Mutations in an antibody Fv directed against a Bacteroidota acetyltransferase

The target was an acetyltransferase from Bacteroidota, possibly a single domain of it: MKCGANTLITDSDWHLEDARTGKPQPIVIEDNVWLGVNVTVLKGVRIGANSVIGAHSLVVKDIPANVIAAGNPCKVIKAL

The starting Fv, with each chain numbered sequentially, was: VH: EVQLEQSGAELMKPGASVKISCKATGYTYGLSLMEWIKQRPGHSLEWIGEIINENGKKYYNEKVKGKVTFTADASSNTAYMQLSSLTSEDSAVYYCARFHNEDVYWGQGTTLTVSS VL: DIELTQSPATLSVTPGDSVSLSCRASQSIENLLHWYQQKSHESPRLLIKYATESASGIPSRFSGSGSGTDFTLSINSVETEDFGVYFCQQLYSLPSTFGGGTKLDIK

The predicted pose of the binder on its target:
């Protein structure tokens, strides 16, 4: 996995001093994934192997392997 | 808003090499990648390959293995496609096309004629 | 490689007619299909992205439908500037592939 600058990966929506949010759900980023700059990956998401996530994307659902995905919300753009 | 300008027409002899350029101008935000497309008279469009800006990875159609090389010059925002060992089968119009997230922009095309 | 079969190869119509162009994939490509228009001596122009979404600046008379293997480009009330060749492109698997095209001719 390679990440661009300011990329955020979170398995929780906790505030540090406030436990009003739901339980953490694991994030799985498979082998050889590329995350662009300013990407946010939300809890419970799996990003499949070899995929490329474009800059400034919000990943709210699973991304299959071997694709290029981008946007807010992040969607599959094309295969690799 | 994204504009692609390709180099001019080329007349080449068999066995030579040629380099076609594609200069991008205009603002792009988010995912960007460049594709190269071949169109021979009387044939459909043929995907040659692509370069992903994010990671610099290049993908080539198996049909062009050993014939095509992609390069780029970031300072001039210009992509290049080199074709080697030219034959008459390489005579075609070649397009660059740029993905900007979900949108696709095309260059004007470069005509290559390979003639003895 | 995924084959895209376009039909008919040629479609002759009078301006004002409504038409449908077919693109069929040899396997499911989900919604990862683009439609292009190419006029004589011009580069292709993106019409429909992801099977159903209009590209920027495309007249509302163009629409796309389908998913999986069967896709349709519809043109309501064809205008004289619509004559040309229409291609589909799949983005689901490398190498990306194009259909053979449908030529839209004046009758």
């Amino acid at each position: 996995m390679k990440c661009g600058a300011n990329t955020l990966i979170t398995d929780s929506d906790w505030h540090l001093e406030d436990a009003r949010t739901g339980k953490p759900q694991p994030i799985v980023i498979e082998d050889n994934v590329w995350l662009g700059v300013n990407v946010t990956v939300l809890k419970g998401v799996r990003i499949g192997a070899n995929s490329v996530i474009g800059a400034h994307s919000l990943v709210v659902k699973d991304i299959p392997a071997n694709v290029i995905a981008a946007g807010n919300p992040c969607k599959v753009i094309k295969a690799l | 808003e994204v504009q692609l300008e390709q180099s001019g027409a080329e007349l080449m002899k068999p066995g030579a090499s040629v380099k076609i350029s594609c200069k991008a101008t205009g603002y792009t935000y988010g995912l960007s990648l460049m594709e190269w497309i071949k169109q021979r008279p009387g044939h459909s469009l043929e995907w040659i390959g692509e370069i992903i800006n994010e990671n610099g990875k290049k993908y080539y159609n198996e049909k062009v293995k050993g014939k095509v090389t992609f390069t780029a010059d970031a300072s001039s925002n210009t992509a290049y496609m080199q074709l080697s060992s030219l034959t008459s089968e390489d005579s075609a119009v070649y397009y660059c096309a740029r993905f900007h997230n979900e949108d696709v922009y095309w260059g004007q095309g470069t005509t290559l004629t390979v003639s003895s | 490689d995924i084959e895209l079969t376009q039909s008919p190869a040629t479609l002759s119509v009078t301006p004002g007619d409504s038409v449908s162009l077919s693109c069929r994939a040899s396997q499911s490509i989900e919604n990862l299909l683009h439609w292009y228009q190419q006029k004589s001596h011009e580069s292709p122009r993106l019409l429909i992205k992801y099977a159903t979404e209009s590209a920027s600046g495309i007249p509302s008379r163009f629409s796309g439908s389908g998913s999986g293997t069967d896709f349709t480009l519809s043109i309501n009330s064809v205008e004289t500037e619509d004559f040309g060749v229409y291609f589909c492109q799949q983005l689901y698997s490398l190498p990306s592939t194009f259909g053979g095209g449908t030529k839209l001719d004046i009758k």

All structures and effects on binding described here came from computation rather than measurement.

The first design combined heavy p.Gly30Arg in CDR-H1 with light p.Leu94Phe in CDR-L3. Gly30 had grazed target Ala55, and Leu94 had rested against target Leu80. Upon these mutations, the complex was predicted to form less readily. Arg30 only brushed Ala55 and Gly71, Phe94 stayed on Leu80, and heavy Tyr29 lost its packing against target His56. The added bulk may have disturbed the neighbouring fit, and the starting Fv remained the parent sequence.

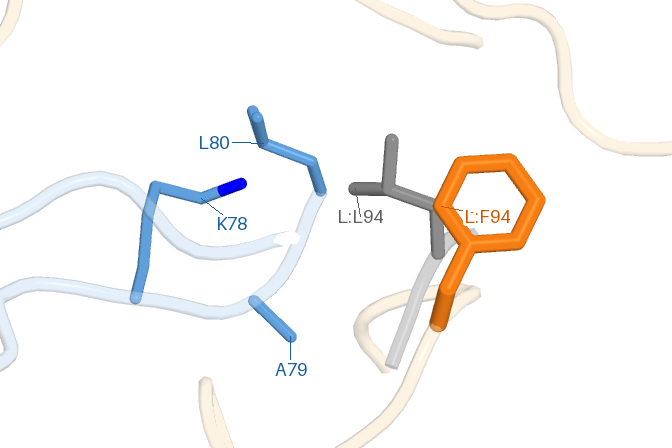
Light p.Leu94Phe near target Lys78, Ala79 and Leu80, with the old side chain gray, the new one orange and the target blue. These views use one predicted model apiece and draw its polar contacts as dashes; the description keeps to bonds found in a majority of the models.

The next design carried heavy p.Tyr29Ile in CDR-H1 and heavy p.Glu102Thr in CDR-H3. Tyr29 had both packed against and hydrogen-bonded to target His56, while Glu102 had skimmed target Lys75 and Ile77. The pair seemed binding-neutral in the model and was not kept. Ile29 preserved the packing without the hydrogen bond, and Thr102 remained peripheral, suggesting that the bond to His56 was dispensable.

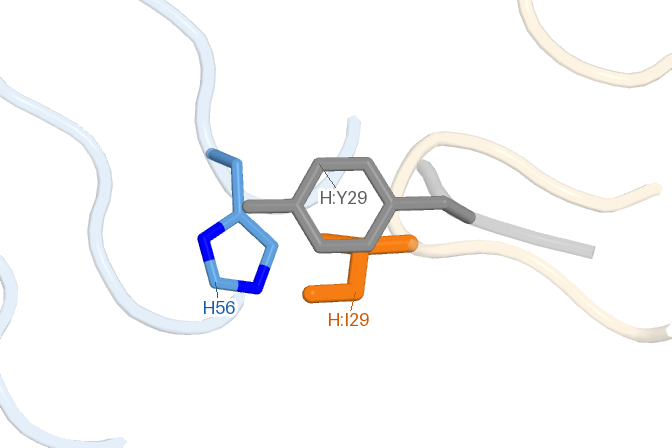
Heavy p.Tyr29Ile beside target His56.

Heavy p.Asn101Gly in CDR-H3 was then paired with light p.Tyr50Met in CDR-L2. Asn101 had lightly touched target Ala70 and Ile77; Tyr50 had packed on Ile77 and hydrogen-bonded to its backbone. Compared with the parent sequence, this design showed a loss of predicted affinity. Met50 kept only the packing, Gly101 grazed only Ile77, and heavy Leu31 lost contact with Ala70 and Ile77. Two more flexible residues may have loosened the fit around this hydrophobic patch.

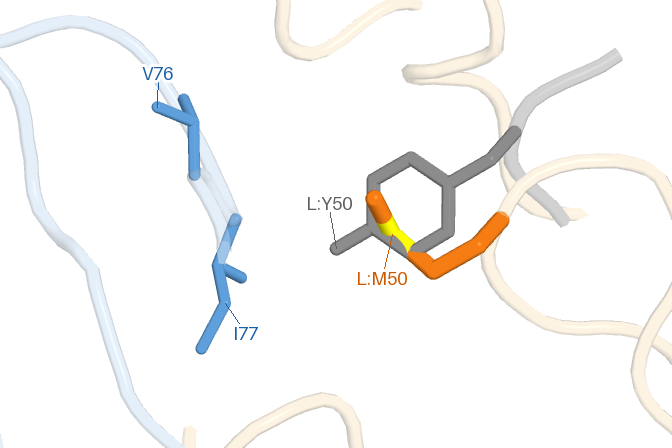
Light p.Tyr50Met with target Val76 and Ile77.

Another design joined heavy p.Lys57Tyr in CDR-H2 to light p.Tyr50Arg. Lys57 had made only glancing contact with target Asn32, whereas Tyr50 had lain against the strand bearing Ile77. The combination appeared strongly detrimental to predicted binding. No reliable bound arrangement emerged, so new contacts could not be read. A positive charge near target Lys75 was one plausible cause, although the heavy mutation could also have contributed.

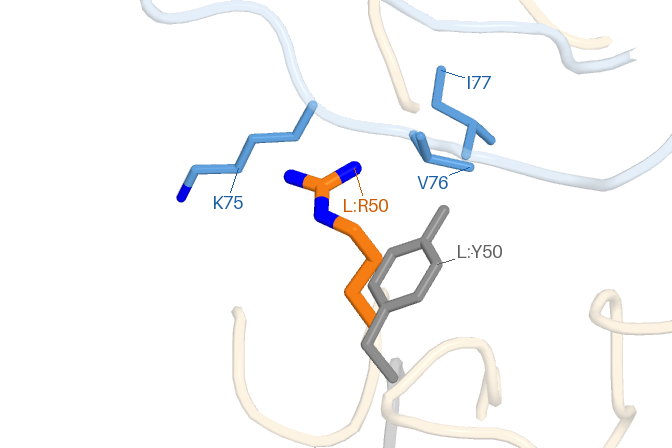
Light p.Tyr50Arg with target Lys75, Val76 and Ile77.

Heavy p.Ile52Phe in CDR-H2 came with light p.Leu94Trp. The original aliphatic side chains had packed against target Ile68 and Leu80, respectively. With these mutations, the complex was expected to form far less readily. The model could not place the Fv with confidence. Both replacements were still hydrophobic, so the size and rigidity of the rings were the likelier difficulty.

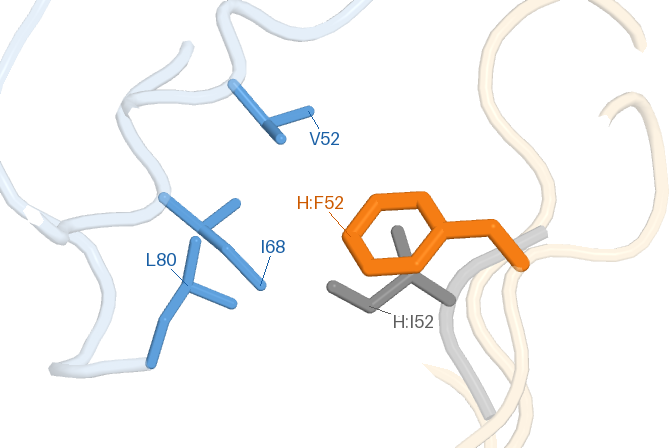
Heavy p.Ile52Phe with target Val52, Ile68 and Leu80.

The following design introduced heavy p.Tyr29Trp and light p.Leu94Asn, replacing the residues that had met target His56 and Leu80. Together they seemed to leave computed binding about the same, and the parent sequence stood. Trp29 packed on His56 without a hydrogen bond. Asn94 still touched Leu80 and hydrogen-bonded to its backbone and to target Lys78, against which heavy Glu35 now also packed. The new polar contacts perhaps just repaid the loss of hydrophobic surface.

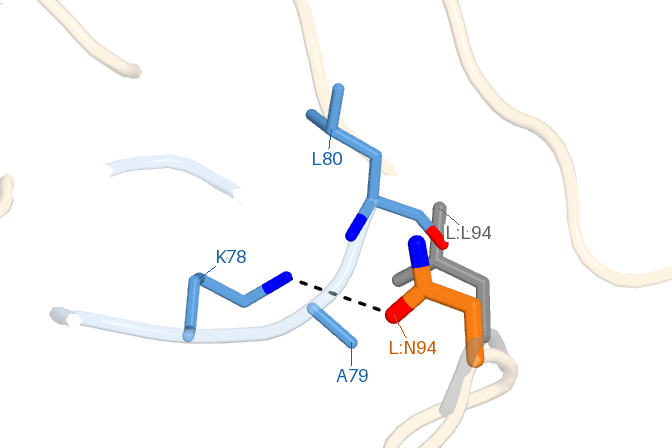
Light p.Leu94Asn with target Lys78, Ala79 and Leu80.

Light p.Tyr50Asp was next combined with light p.Leu91Ile in CDR-L3. Tyr50 had engaged target Ile77, while Leu91 had packed on target Lys78 and formed a main-chain hydrogen bond with target Ala79. Relative to the parent sequence, the design showed a large loss of predicted affinity. It yielded no trustworthy complex. Aspartate was probably a poor cover for Ile77, and isoleucine, which branches close to the main chain, may have strained the pairing with Ala79.

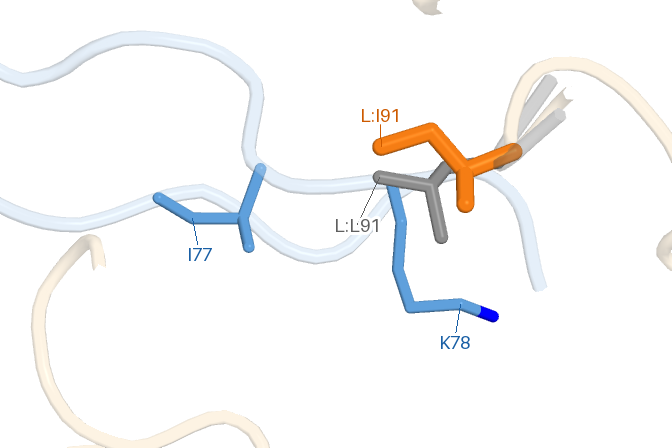
Light p.Leu91Ile with target Ile77 and Lys78.

Two CDR-H3 mutations followed, heavy p.Phe99Ile and heavy p.Glu102Thr. Phe99 had packed against target Ile77 and Lys78, and Glu102 had lain at the fringe of Lys75 and Ile77. The pair appeared beneficial to predicted binding and became part of the parent sequence. Ile99 touched only Lys78, and Thr102 stayed at the fringe. A smaller residue at 99 may have let the surrounding side chains settle better. Thr102 had already appeared in a neutral design, which pointed toward Ile99 without isolating its effect.

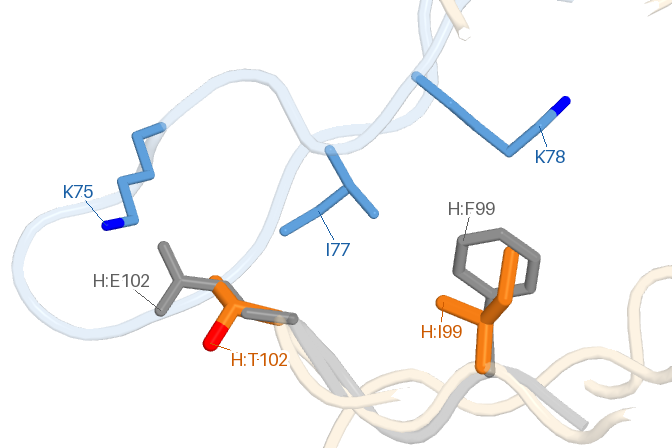
Heavy p.Phe99Ile and p.Glu102Thr with target Lys75, Ile77 and Lys78.

On this background came heavy p.Tyr29Arg and, in CDR-H3, heavy p.His100Asn. Tyr29 had made its packing contact and hydrogen bond with target His56, while His100 had no persistent partner on the target. Upon these mutations, the modelled complex formed more readily, and both were carried into the parent sequence. Arg29 packed on His56 without the hydrogen bond, and Asn100 made no lasting contact. These contacts did not explain the gain, and neither mutation could be credited alone.

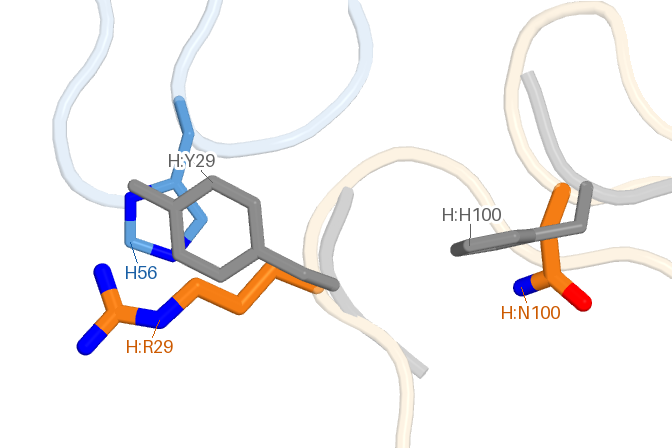
Heavy p.Tyr29Arg and p.His100Asn, with target His56.

Heavy p.Glu54Met and heavy p.Asn55His altered adjacent positions in CDR-H2. In the parent sequence, Glu54 had packed on target Val52 and hydrogen-bonded to the backbone of target Ala55, and Asn55 had leaned on target Trp34. The pair seemed to hurt computed binding. Met54 packed on Trp34 and Val52, and His55 stayed on Trp34, but the bond to Ala55 was gone. The extra nonpolar contact apparently did not replace a polar interaction that helped position the loop.

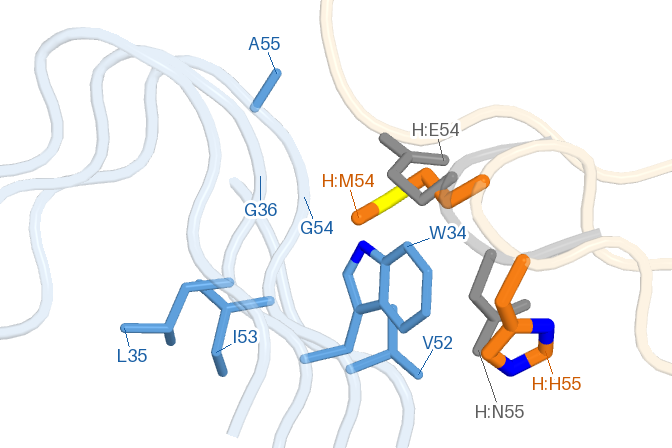
Heavy p.Glu54Met and p.Asn55His with target Trp34, Val52, Ala55 and neighbouring residues.

Heavy p.Leu31Phe in CDR-H1 was then tried with heavy p.Asn55Ser. Leu31 had nestled among target Gly54, Ile68, Ala70 and Ile77, and Asn55 had touched Trp34. Against the parent sequence, the design showed a steep fall in predicted affinity. Ser55 still met Trp34, but Phe31 no longer reached Ile77. Heavy Ile99 came away from target Lys78, and two salt bridges vanished, from heavy Glu35 to Lys78 and from light Glu53 to target Lys75. Such scattered losses suggested that the ring had shifted the Fv on the target.

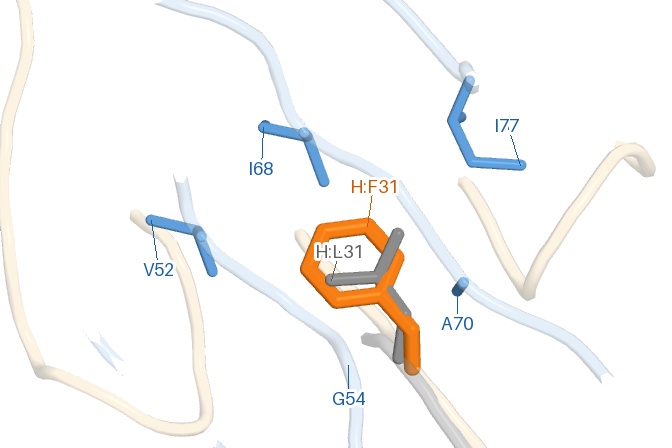
Heavy p.Leu31Phe among target Val52, Gly54, Ile68, Ala70 and Ile77.

A further design paired heavy p.Glu35Ile in CDR-H1 with light p.Tyr50Arg. Glu35 had formed a salt bridge with target Lys78, and Tyr50 had held Ile77 through its side chain and backbone. The mutations appeared severely detrimental to modelled binding. No dependable placement of the Fv was found. Removing an acid and adding a base both made the Fv more positive opposite a strand bearing Lys75 and Lys78, which probably made the match poorer.

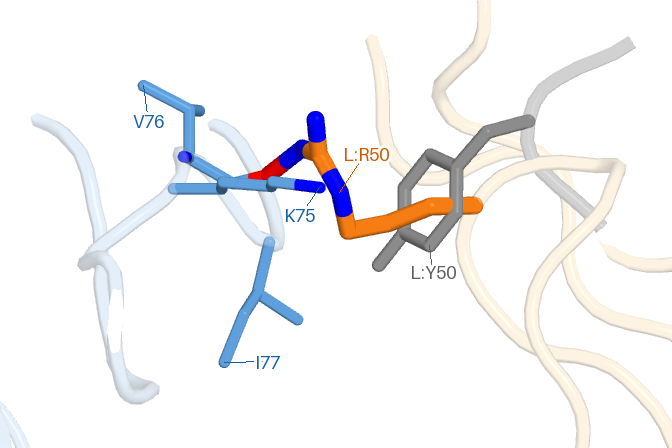
Light p.Tyr50Arg near target Lys75, Val76 and Ile77.

Heavy p.Leu31Phe was also combined with heavy p.Glu35Gly. Leu31 had covered the patch around target Ile68 and Ala70, and Glu35 had paired with Lys78. With both replaced, the complex was predicted to form much less readily. Phe31 kept all the partners of leucine, but Gly35 had no stable contact. Heavy Glu54 lost its bond to target Ala55, heavy Ile99 its packing on Lys78, and light Glu53 its salt bridge to Lys75. The last two losses recurred in both Phe31 designs, hinting that the ring could touch the patch only at a cost elsewhere, here probably compounded by the missing acid.

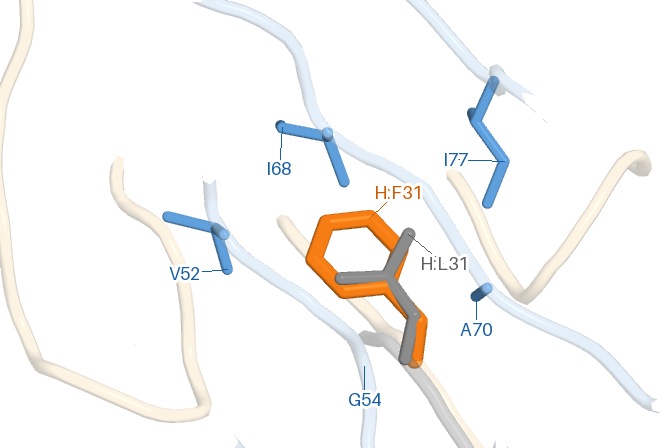
Heavy p.Leu31Phe with target Val52, Gly54, Ile68, Ala70 and Ile77.

Heavy p.Lys58Ile in CDR-H2 accompanied the reversion heavy p.Ile99Phe. Lys58 had no regular contact with the target, and Ile99 had packed on target Lys78. This pair seemed to weaken predicted binding. Ile58 likewise found no partner, Phe99 regained target Ile77, and heavy Leu33 gained contact with Lys78. More contact thus did not give a better design. The result agreed with a preference for isoleucine at 99, although an indirect effect of Ile58 remained possible.

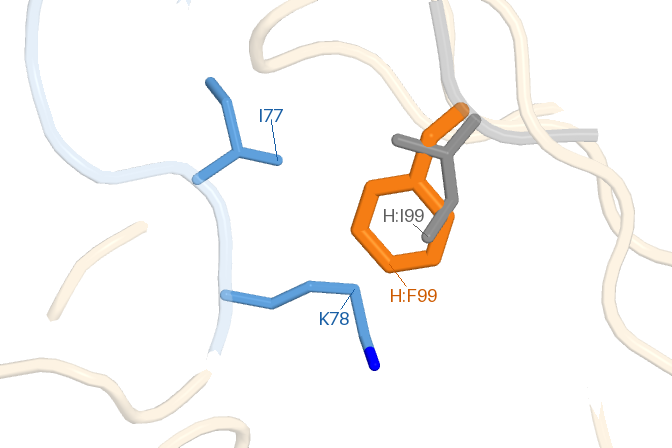
Heavy p.Ile99Phe with target Ile77 and Lys78.

Heavy p.Tyr59Leu in CDR-H2 was paired with light p.Tyr50Phe. Tyr59 had packed on target Leu80, and Tyr50 had both packed on Ile77 and bonded to its backbone. In comparison with the parent sequence, the design showed essentially no change in expected affinity and was not adopted. Leu59 still met Leu80, while Phe50 lacked the hydrogen bond but packed on target Lys75 and Ile77. Since the methionine, arginine and aspartate designs had all lost ground, the ring at 50 probably mattered more than its hydroxyl.

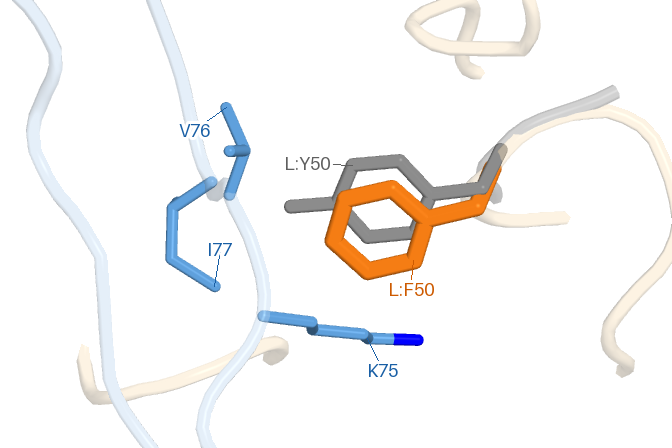
Light p.Tyr50Phe with target Lys75, Val76 and Ile77.

The best design overall carried heavy p.Tyr29Arg, p.Phe99Ile, p.His100Asn and p.Glu102Thr, with the light chain unchanged. It was predicted to bind better than the starting Fv, with moderate confidence in the modelled interface.

Its sequence was: VH: EVQLEQSGAELMKPGASVKISCKATGYTRGLSLMEWIKQRPGHSLEWIGEIINENGKKYYNEKVKGKVTFTADASSNTAYMQLSSLTSEDSAVYYCARINNTDVYWGQGTTLTVSS VL: DIELTQSPATLSVTPGDSVSLSCRASQSIENLLHWYQQKSHESPRLLIKYATESASGIPSRFSGSGSGTDFTLSINSVETEDFGVYFCQQLYSLPSTFGGGTKLDIK

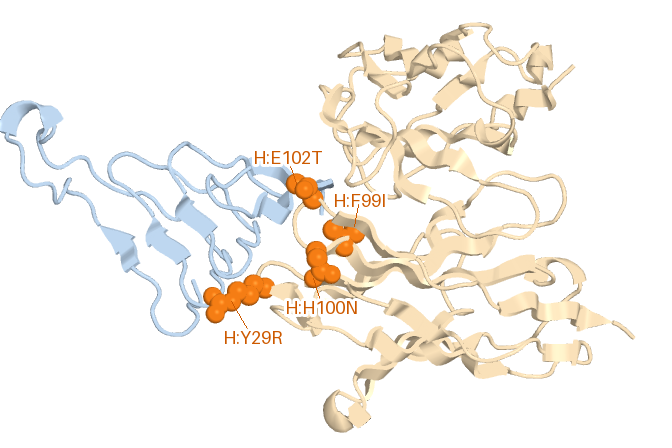
The whole final complex, with the target pale blue, the Fv pale orange and the side chains that differ from the start as orange spheres.

Taken together, the predictions favored a binder that gripped the target from Lys75 to Leu80 with both acidic and nonpolar residues. Heavy Glu35 and Glu50 paired with Lys78, and light Glu53 with Lys75. An aromatic ring at light 50 covered Ile77, light Leu32 met Val76, and light Leu91 packed on Lys78 while bonding to the Ala79 main chain. Aliphatic side chains were favored at heavy 31 and 52, over the patch around Ile68, and at heavy 99 beside Lys78, while heavy Glu54 supplied a hydrogen bond to the Ala55 backbone.

The predictions were more permissive at heavy 29, where varied side chains packed on His56, and around Leu80, where heavy Leu59 and light Asn94 appeared in neutral designs. They disfavored designs with aromatic bulk at heavy 31, 52 or 99 or light 94, a charged residue at light 50, or the loss of heavy Glu35 or Glu54. Because every mutation was tested with a partner, these preferences remained inferences from pairs.